Client: What surface does this nanobody cover on the target, a NUDIX hydrolase from Acetobacteraceae?

Target sequence: MVNLDPPALPLVAALPYRLGRHGLEILLINSRATRGWSIPKGAPSDARHPHRTAEIEAFQQAGVRGAMSRKALGPYASAWRLPEGGEQSAEVEIFPLLVSNEAATWPEKPHCRRVWFPAQEAAGKVEEDALAQIIRDWLAERVDNGRGLTKQARGRGGSRHG

Starting nanobody: EVQLVESGGGLVQAGGFLRLSCELRGSTFSSYGMAWFRQAPGKEREFVAGMLLKAYYAEFVKGRFTISRDNAKSTVYLQMSSLKPEDTAIYFCARAGGASGFYLEEDIYYWGRGTQVTVSS

Consultant: It covers hydrophobic strand residues, a polar helix face and several loops bearing charged side chains. All structures and binding changes here are computed predictions, not measurements. Numbering runs sequentially along each chain, without an antibody scheme, and substitutions are always in the binder.

Client: What is the expected affinity change in the first round, p.Ile108Leu?

Consultant: An increase, so this becomes the reference, the best design so far and the basis for further substitutions. In CDR3, Ile108 makes a backbone hydrogen bond to target Arg32, whereas Leu108 has no steady contact. Elsewhere, binder Leu53 gains packing on target Pro10, but the contacts do not clearly explain the improvement.

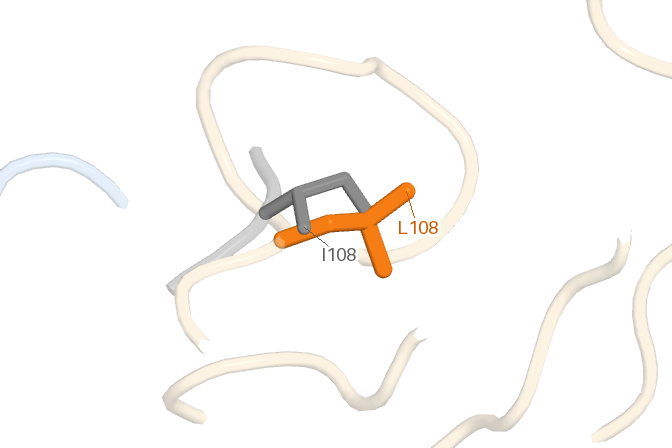
The p.Ile108Leu site, with the old side chain gray and the new one orange; target residues, blue in close-ups, are too distant to appear here. The close-ups each come from a single predicted structure, whose polar contacts are dashed; the description keeps to bonds found in a majority of the models.

Client: Does p.Thr28Leu gain or lose affinity against the reference?

Consultant: It loses predicted affinity and is dropped. In CDR1, leucine still rests against target Gln60 but cannot make threonine's hydrogen bond to target Glu57, a likely cause of the loss.

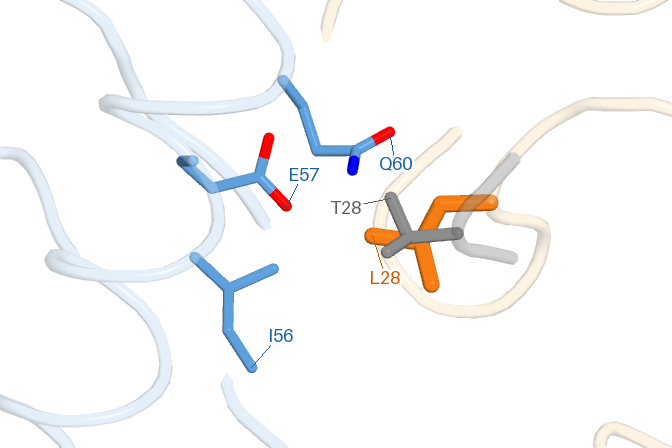
The p.Thr28Leu site with target Ile56, Glu57 and Gln60.

Client: How does p.Ser31Glu + p.Tyr32Leu + p.Ala58Arg + p.Leu104Phe affect binding strength?

Consultant: Predicted strength falls sharply, so the reference stays. Binder Ser31 and Tyr32 lose their hydrogen bonds to target Glu57. Arg58 gains a salt bridge to target Glu84, and Phe104 lies against target Arg81, Leu82 and Pro83, but these apparently cannot make up for removing hydroxyl donors from a carboxylate.

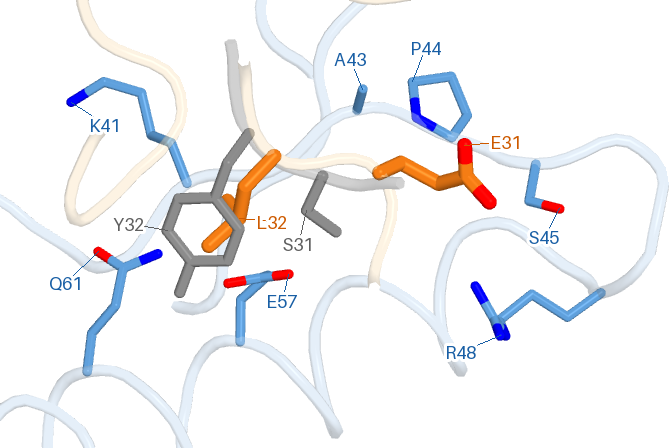
The p.Ser31Glu + p.Tyr32Leu sites with target residues including Ala43, Glu57 and Gln61.

Client: Does p.Thr28Leu + p.Lys54Tyr + p.Tyr56Gln weaken or strengthen the grip?

Consultant: It weakens the modelled grip and is not kept. In CDR2, Tyr54 reaches target Pro6 through Leu9, but positions 54 and 56 both give up hydrogen bonds to target Gln88. Leu28 is already unfavorable alone, so the CDR2 changes cannot be judged separately.

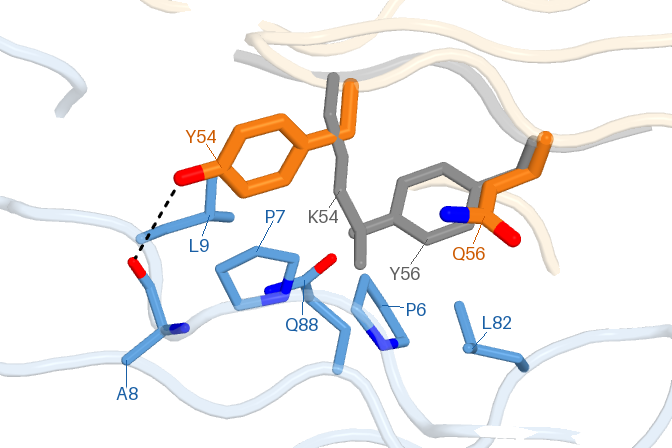
The p.Lys54Tyr + p.Tyr56Gln sites with target Pro6 through Leu9, Leu82 and Gln88.

Client: Does p.Leu53Phe + p.Phe102Asn + p.Leu108Ile retain, exceed or fall short of the reference's binding?

Consultant: It is predicted to exceed it, and becomes the reference. Phe53 keeps leucine's contacts with target Leu9, Pro10 and Ala43 and extends to Pro44, a nonpolar patch that plausibly suits a ring. Asn102 has less contact with target Trp80 than phenylalanine does, while the restored Ile108 regains its backbone bond to target Arg32. No single substitution can take the credit.

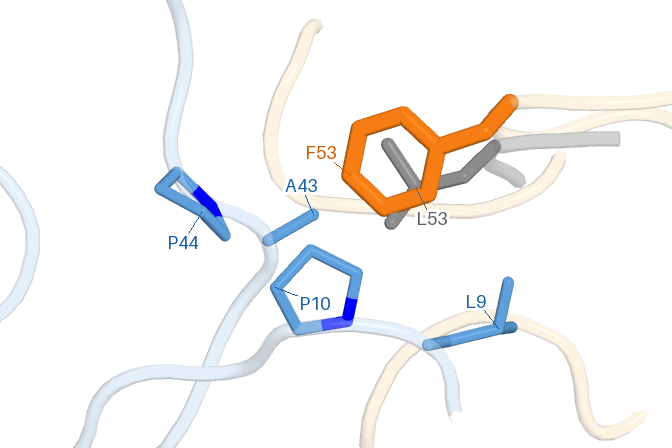
The p.Leu53Phe site with target Leu9, Pro10, Ala43 and Pro44.

Client: I need a binder at least as good as the reference. Does p.Thr28Leu + p.Lys54Asn + p.Tyr56His + p.Gly101Phe clear that bar?

Consultant: Yes, it surpasses it in predicted binding and becomes the reference. In CDR3, Phe101 keeps glycine's backbone bond to target Trp80 and adds a ring against target Leu11, Lys41, Gly42 and Trp80. His56 hydrogen-bonds to the side chain of target Glu84, where tyrosine bonds to the backbone. Leu28 moves onto target Arg48 and Ile56, and position 54 remains peripheral. Filling the space beside glycine is a plausible source of the gain, though it is not isolated.

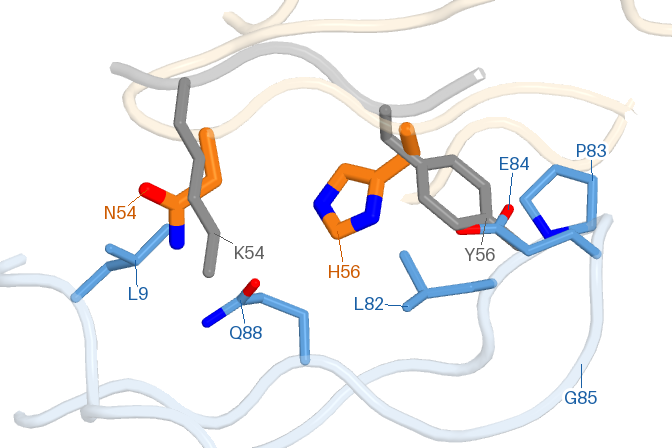
The p.Tyr56His + p.Lys54Asn sites with target residues including Leu82, Glu84 and Gln88.

Client: What affinity change is expected for p.His56Glu + p.Gly98Phe + p.Leu104Arg?

Consultant: A large decrease, leaving the reference in place. Glu56 loses histidine's bond to target Glu84 and brings acid near acid. Arg104 trades packing on target Pro83 for a place near the positive target Arg35. Charge repulsion may contribute, and Phe98 may crowd binder Phe101 by occupying the same target patch of Leu11, Lys41 and Gly42.

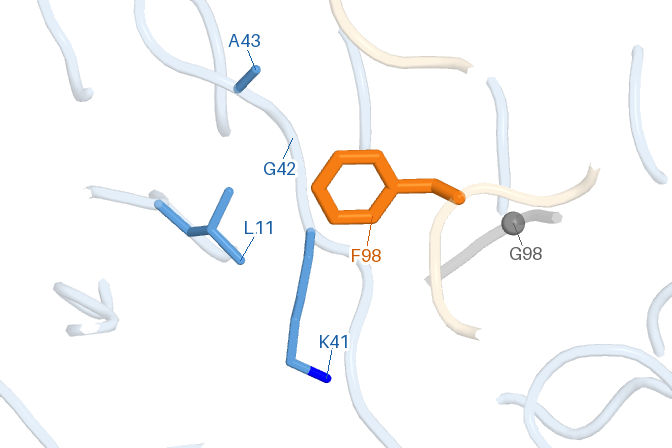
The p.Gly98Phe site with target Leu11, Lys41, Gly42 and Ala43.

Client: Does p.Tyr32Ser + p.Asn54Leu + p.Tyr57Thr + p.Asp107Gly gain or lose affinity?

Consultant: It loses much predicted affinity and is set aside. Ser32 seems too short to reproduce tyrosine's hydrogen bonds to target Glu57 and Gln61, and Gly107 lacks aspartate's salt bridge to target Arg35. Binder positions 54 and 57 only graze the target before and after.

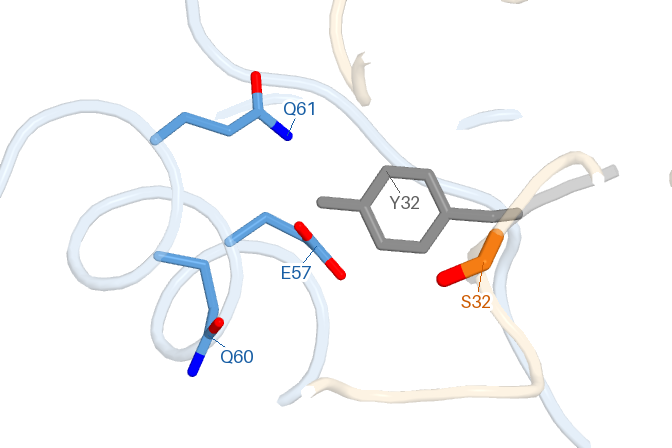
The p.Tyr32Ser site with target Glu57, Gln60 and Gln61.

Client: What is the impact of p.Leu28Thr + p.Phe101Pro + p.Leu104Ser on binding strength?

Consultant: Computed strength decreases, so the reference holds. Thr28 recovers its bond to target Glu57. However, Pro101 has neither an aromatic ring nor a backbone amide hydrogen, and loses the packing on target Leu11, Lys41 and Gly42 along with the bond to Trp80. Ser104 also lets go of target Pro83.

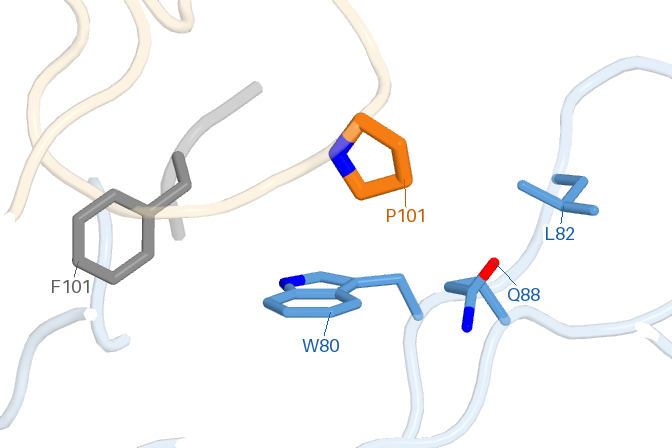
The p.Phe101Pro site, with the old binder laid onto the new pose, beside target Trp80, Leu82 and Gln88.

Client: Does p.Ser31Val + p.Phe53Tyr + p.His56Glu + p.Ala99Gly tighten or loosen the grip?

Consultant: It greatly loosens the predicted grip and is dropped. Val31 loses serine's hydrogen bonds to target Ala43 and Glu57, and Glu56 loses the bond to target Glu84. Tyr53 leaves target Ala43, while position 99 stays marginal. The pose shifts and binder Tyr32 also loses its bond to target Glu57, so the cause is hard to localize.

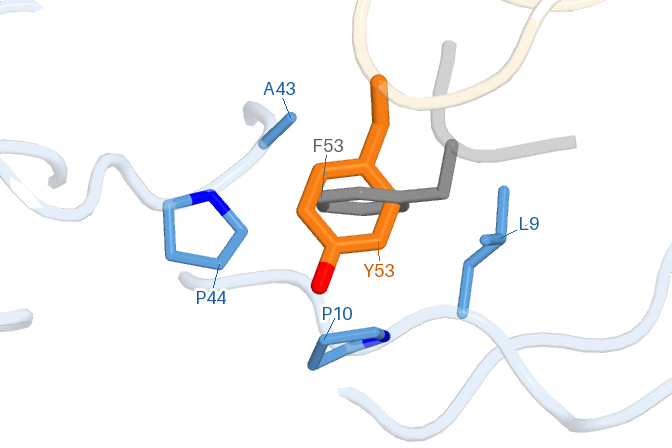
The p.Phe53Tyr site with target Leu9, Pro10, Ala43 and Pro44.

Client: Does p.Phe101Leu + p.Tyr103Leu + p.Glu106Asp + p.Tyr109Phe match, exceed or fall short of the reference?

Consultant: It falls far short in predicted binding and is not kept. Leu101 loses hold of target Trp80, although Leu103 still meets target Pro83. The shorter Asp106 loses the salt bridge to target Arg35 and the backbone bond to Arg32. Phe109, lacking a hydroxyl, no longer bonds to the backbone of target Arg32 and Ala33. Even conservative substitutions can remove the necessary reach or donor.

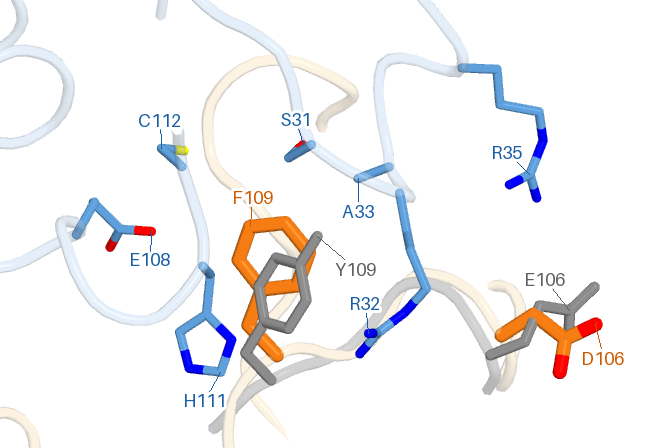
The p.Tyr109Phe + p.Glu106Asp sites with target residues including Arg32, Ala33, Arg35 and His111.

Client: Is p.Tyr32Lys + p.Phe53Val + p.His56Glu + p.Ser100Gly at least as good as the reference?

Consultant: No, its modelled binding falls short, and the reference stays. Lys32 replaces tyrosine's hydrogen bonds with a salt bridge to target Glu57. The smaller Val53 reaches only target Leu9, and Glu56 again lacks the bond to target Glu84. Binder Ser100 has little contact to lose.

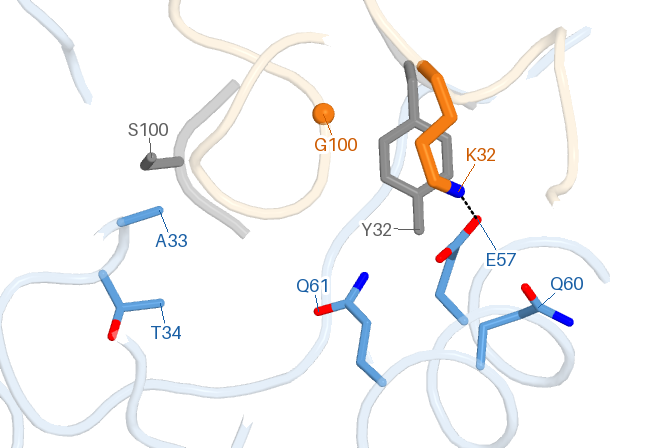
The p.Tyr32Lys + p.Ser100Gly sites with target residues including Ala33, Glu57 and Gln61.

Client: What is the expected affinity change for p.Leu28Glu + p.Phe53Met + p.His56Leu + p.Tyr103Phe?

Consultant: A large decrease, so it is discarded. Glu28 gains a salt bridge to target Arg48 and Phe103 stays on target Pro83, but Met53 leaves target Ala43 and Leu56 cannot hydrogen-bond to target Glu84. Binder Ser31 and Tyr32 also lose bonds to target Ala43 and Gln61, suggesting that the disturbance spreads.

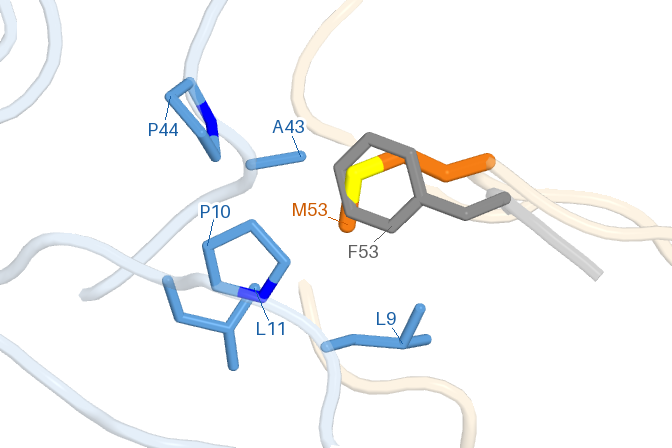
The p.Phe53Met site with target Leu9, Pro10, Leu11, Ala43 and Pro44.

Client: Does p.Phe53Tyr alone gain or lose affinity?

Consultant: Neither; predicted affinity is about the same, and the reference keeps Phe53. The ring still sits on target Leu9, Pro10 and Ala43. Its hydroxyl adds bonds to the backbone of target Pro10 and Pro44, while some CDR3 contacts lapse. The earlier round containing Tyr53 therefore probably owes its loss to the accompanying substitutions.

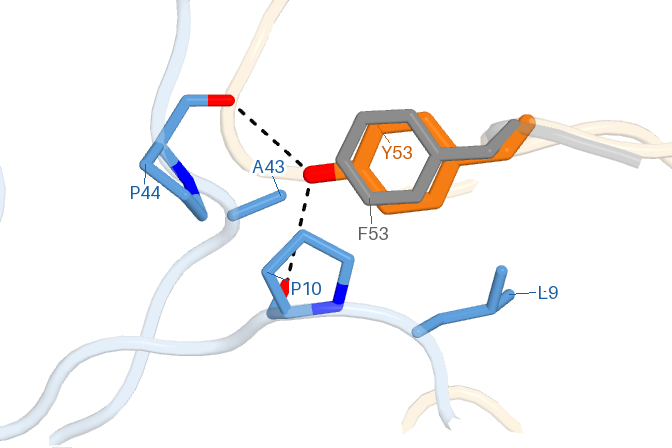
The p.Phe53Tyr site with target Leu9, Pro10, Ala43 and Pro44.

Client: How does p.Gly26Ile + p.Ser100Arg + p.Leu104Ile + p.Asp107Gly affect binding strength?

Consultant: Predicted strength drops steeply, so it is not kept. Unlike serine, Arg100 forms salt bridges with target Glu57 and Glu108, but binder Ser31 loses its bonds to target Glu57 and Ala43, perhaps through competition. Gly107 again forfeits the bridge to target Arg35. Ile26 makes no lasting contact, and Ile104 remains on target Pro83.

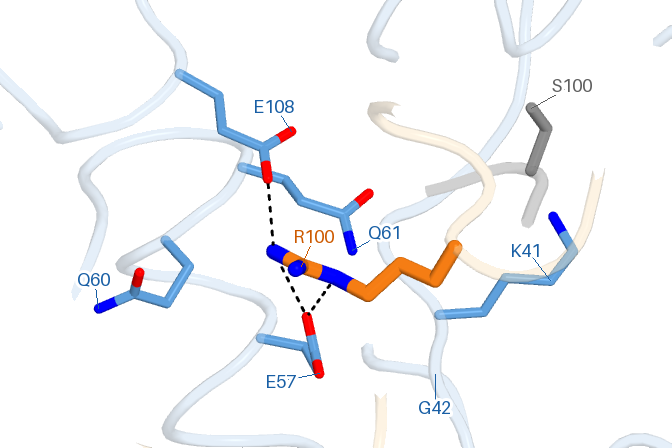
The p.Ser100Arg site, with the old binder laid onto the new pose, beside target residues including Glu57, Gln61 and Glu108.

Client: Which design is best overall?

Consultant: The reference from round six, predicted to bind far better than the start, with a confidently modelled interface. It carries p.Thr28Leu + p.Leu53Phe + p.Lys54Asn + p.Tyr56His + p.Gly101Phe + p.Phe102Asn.

Final sequence: EVQLVESGGGLVQAGGFLRLSCELRGSLFSSYGMAWFRQAPGKEREFVAGMLFNAHYAEFVKGRFTISRDNAKSTVYLQMSSLKPEDTAIYFCARAGGASFNYLEEDIYYWGRGTQVTVSS

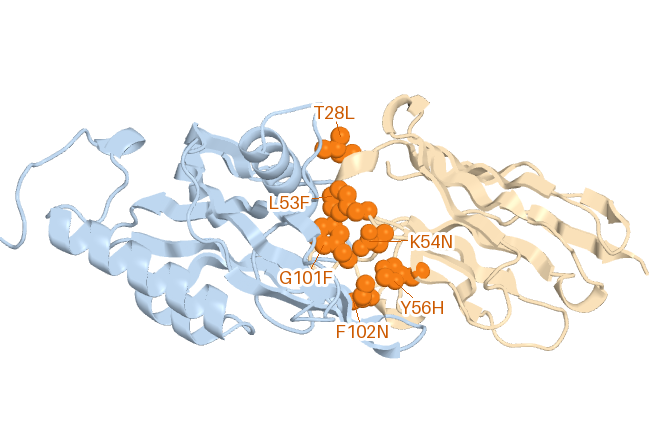
The whole final complex, with the target pale blue, the binder pale orange and side chains that differ from the start as orange spheres.

Client: What does this target want from a binder?

Consultant: The predictions favor aromatic rings on its nonpolar patches: Phe or Tyr at binder position 53 against target Leu9, Pro10 and Ala43, and Phe101 against target Leu11 and Trp80. Around these, they favor polar groups of the appropriate reach. Binder Ser31 and Tyr32 offer hydroxyls to target Glu57, and binder His56 pairs with target Glu84. In CDR3, Glu106 and Asp107 meet target Arg35, and Tyr109 bonds to the backbone of target Arg32 and Ala33.

Most of this is inferred from grouped substitutions. With that limit, the predictions argue against glutamate at binder position 56, arginine at 104, bulky residues at 98 or 100, and giving up the CDR1 hydrogen bonds of Ser31 and Tyr32 for a new salt bridge.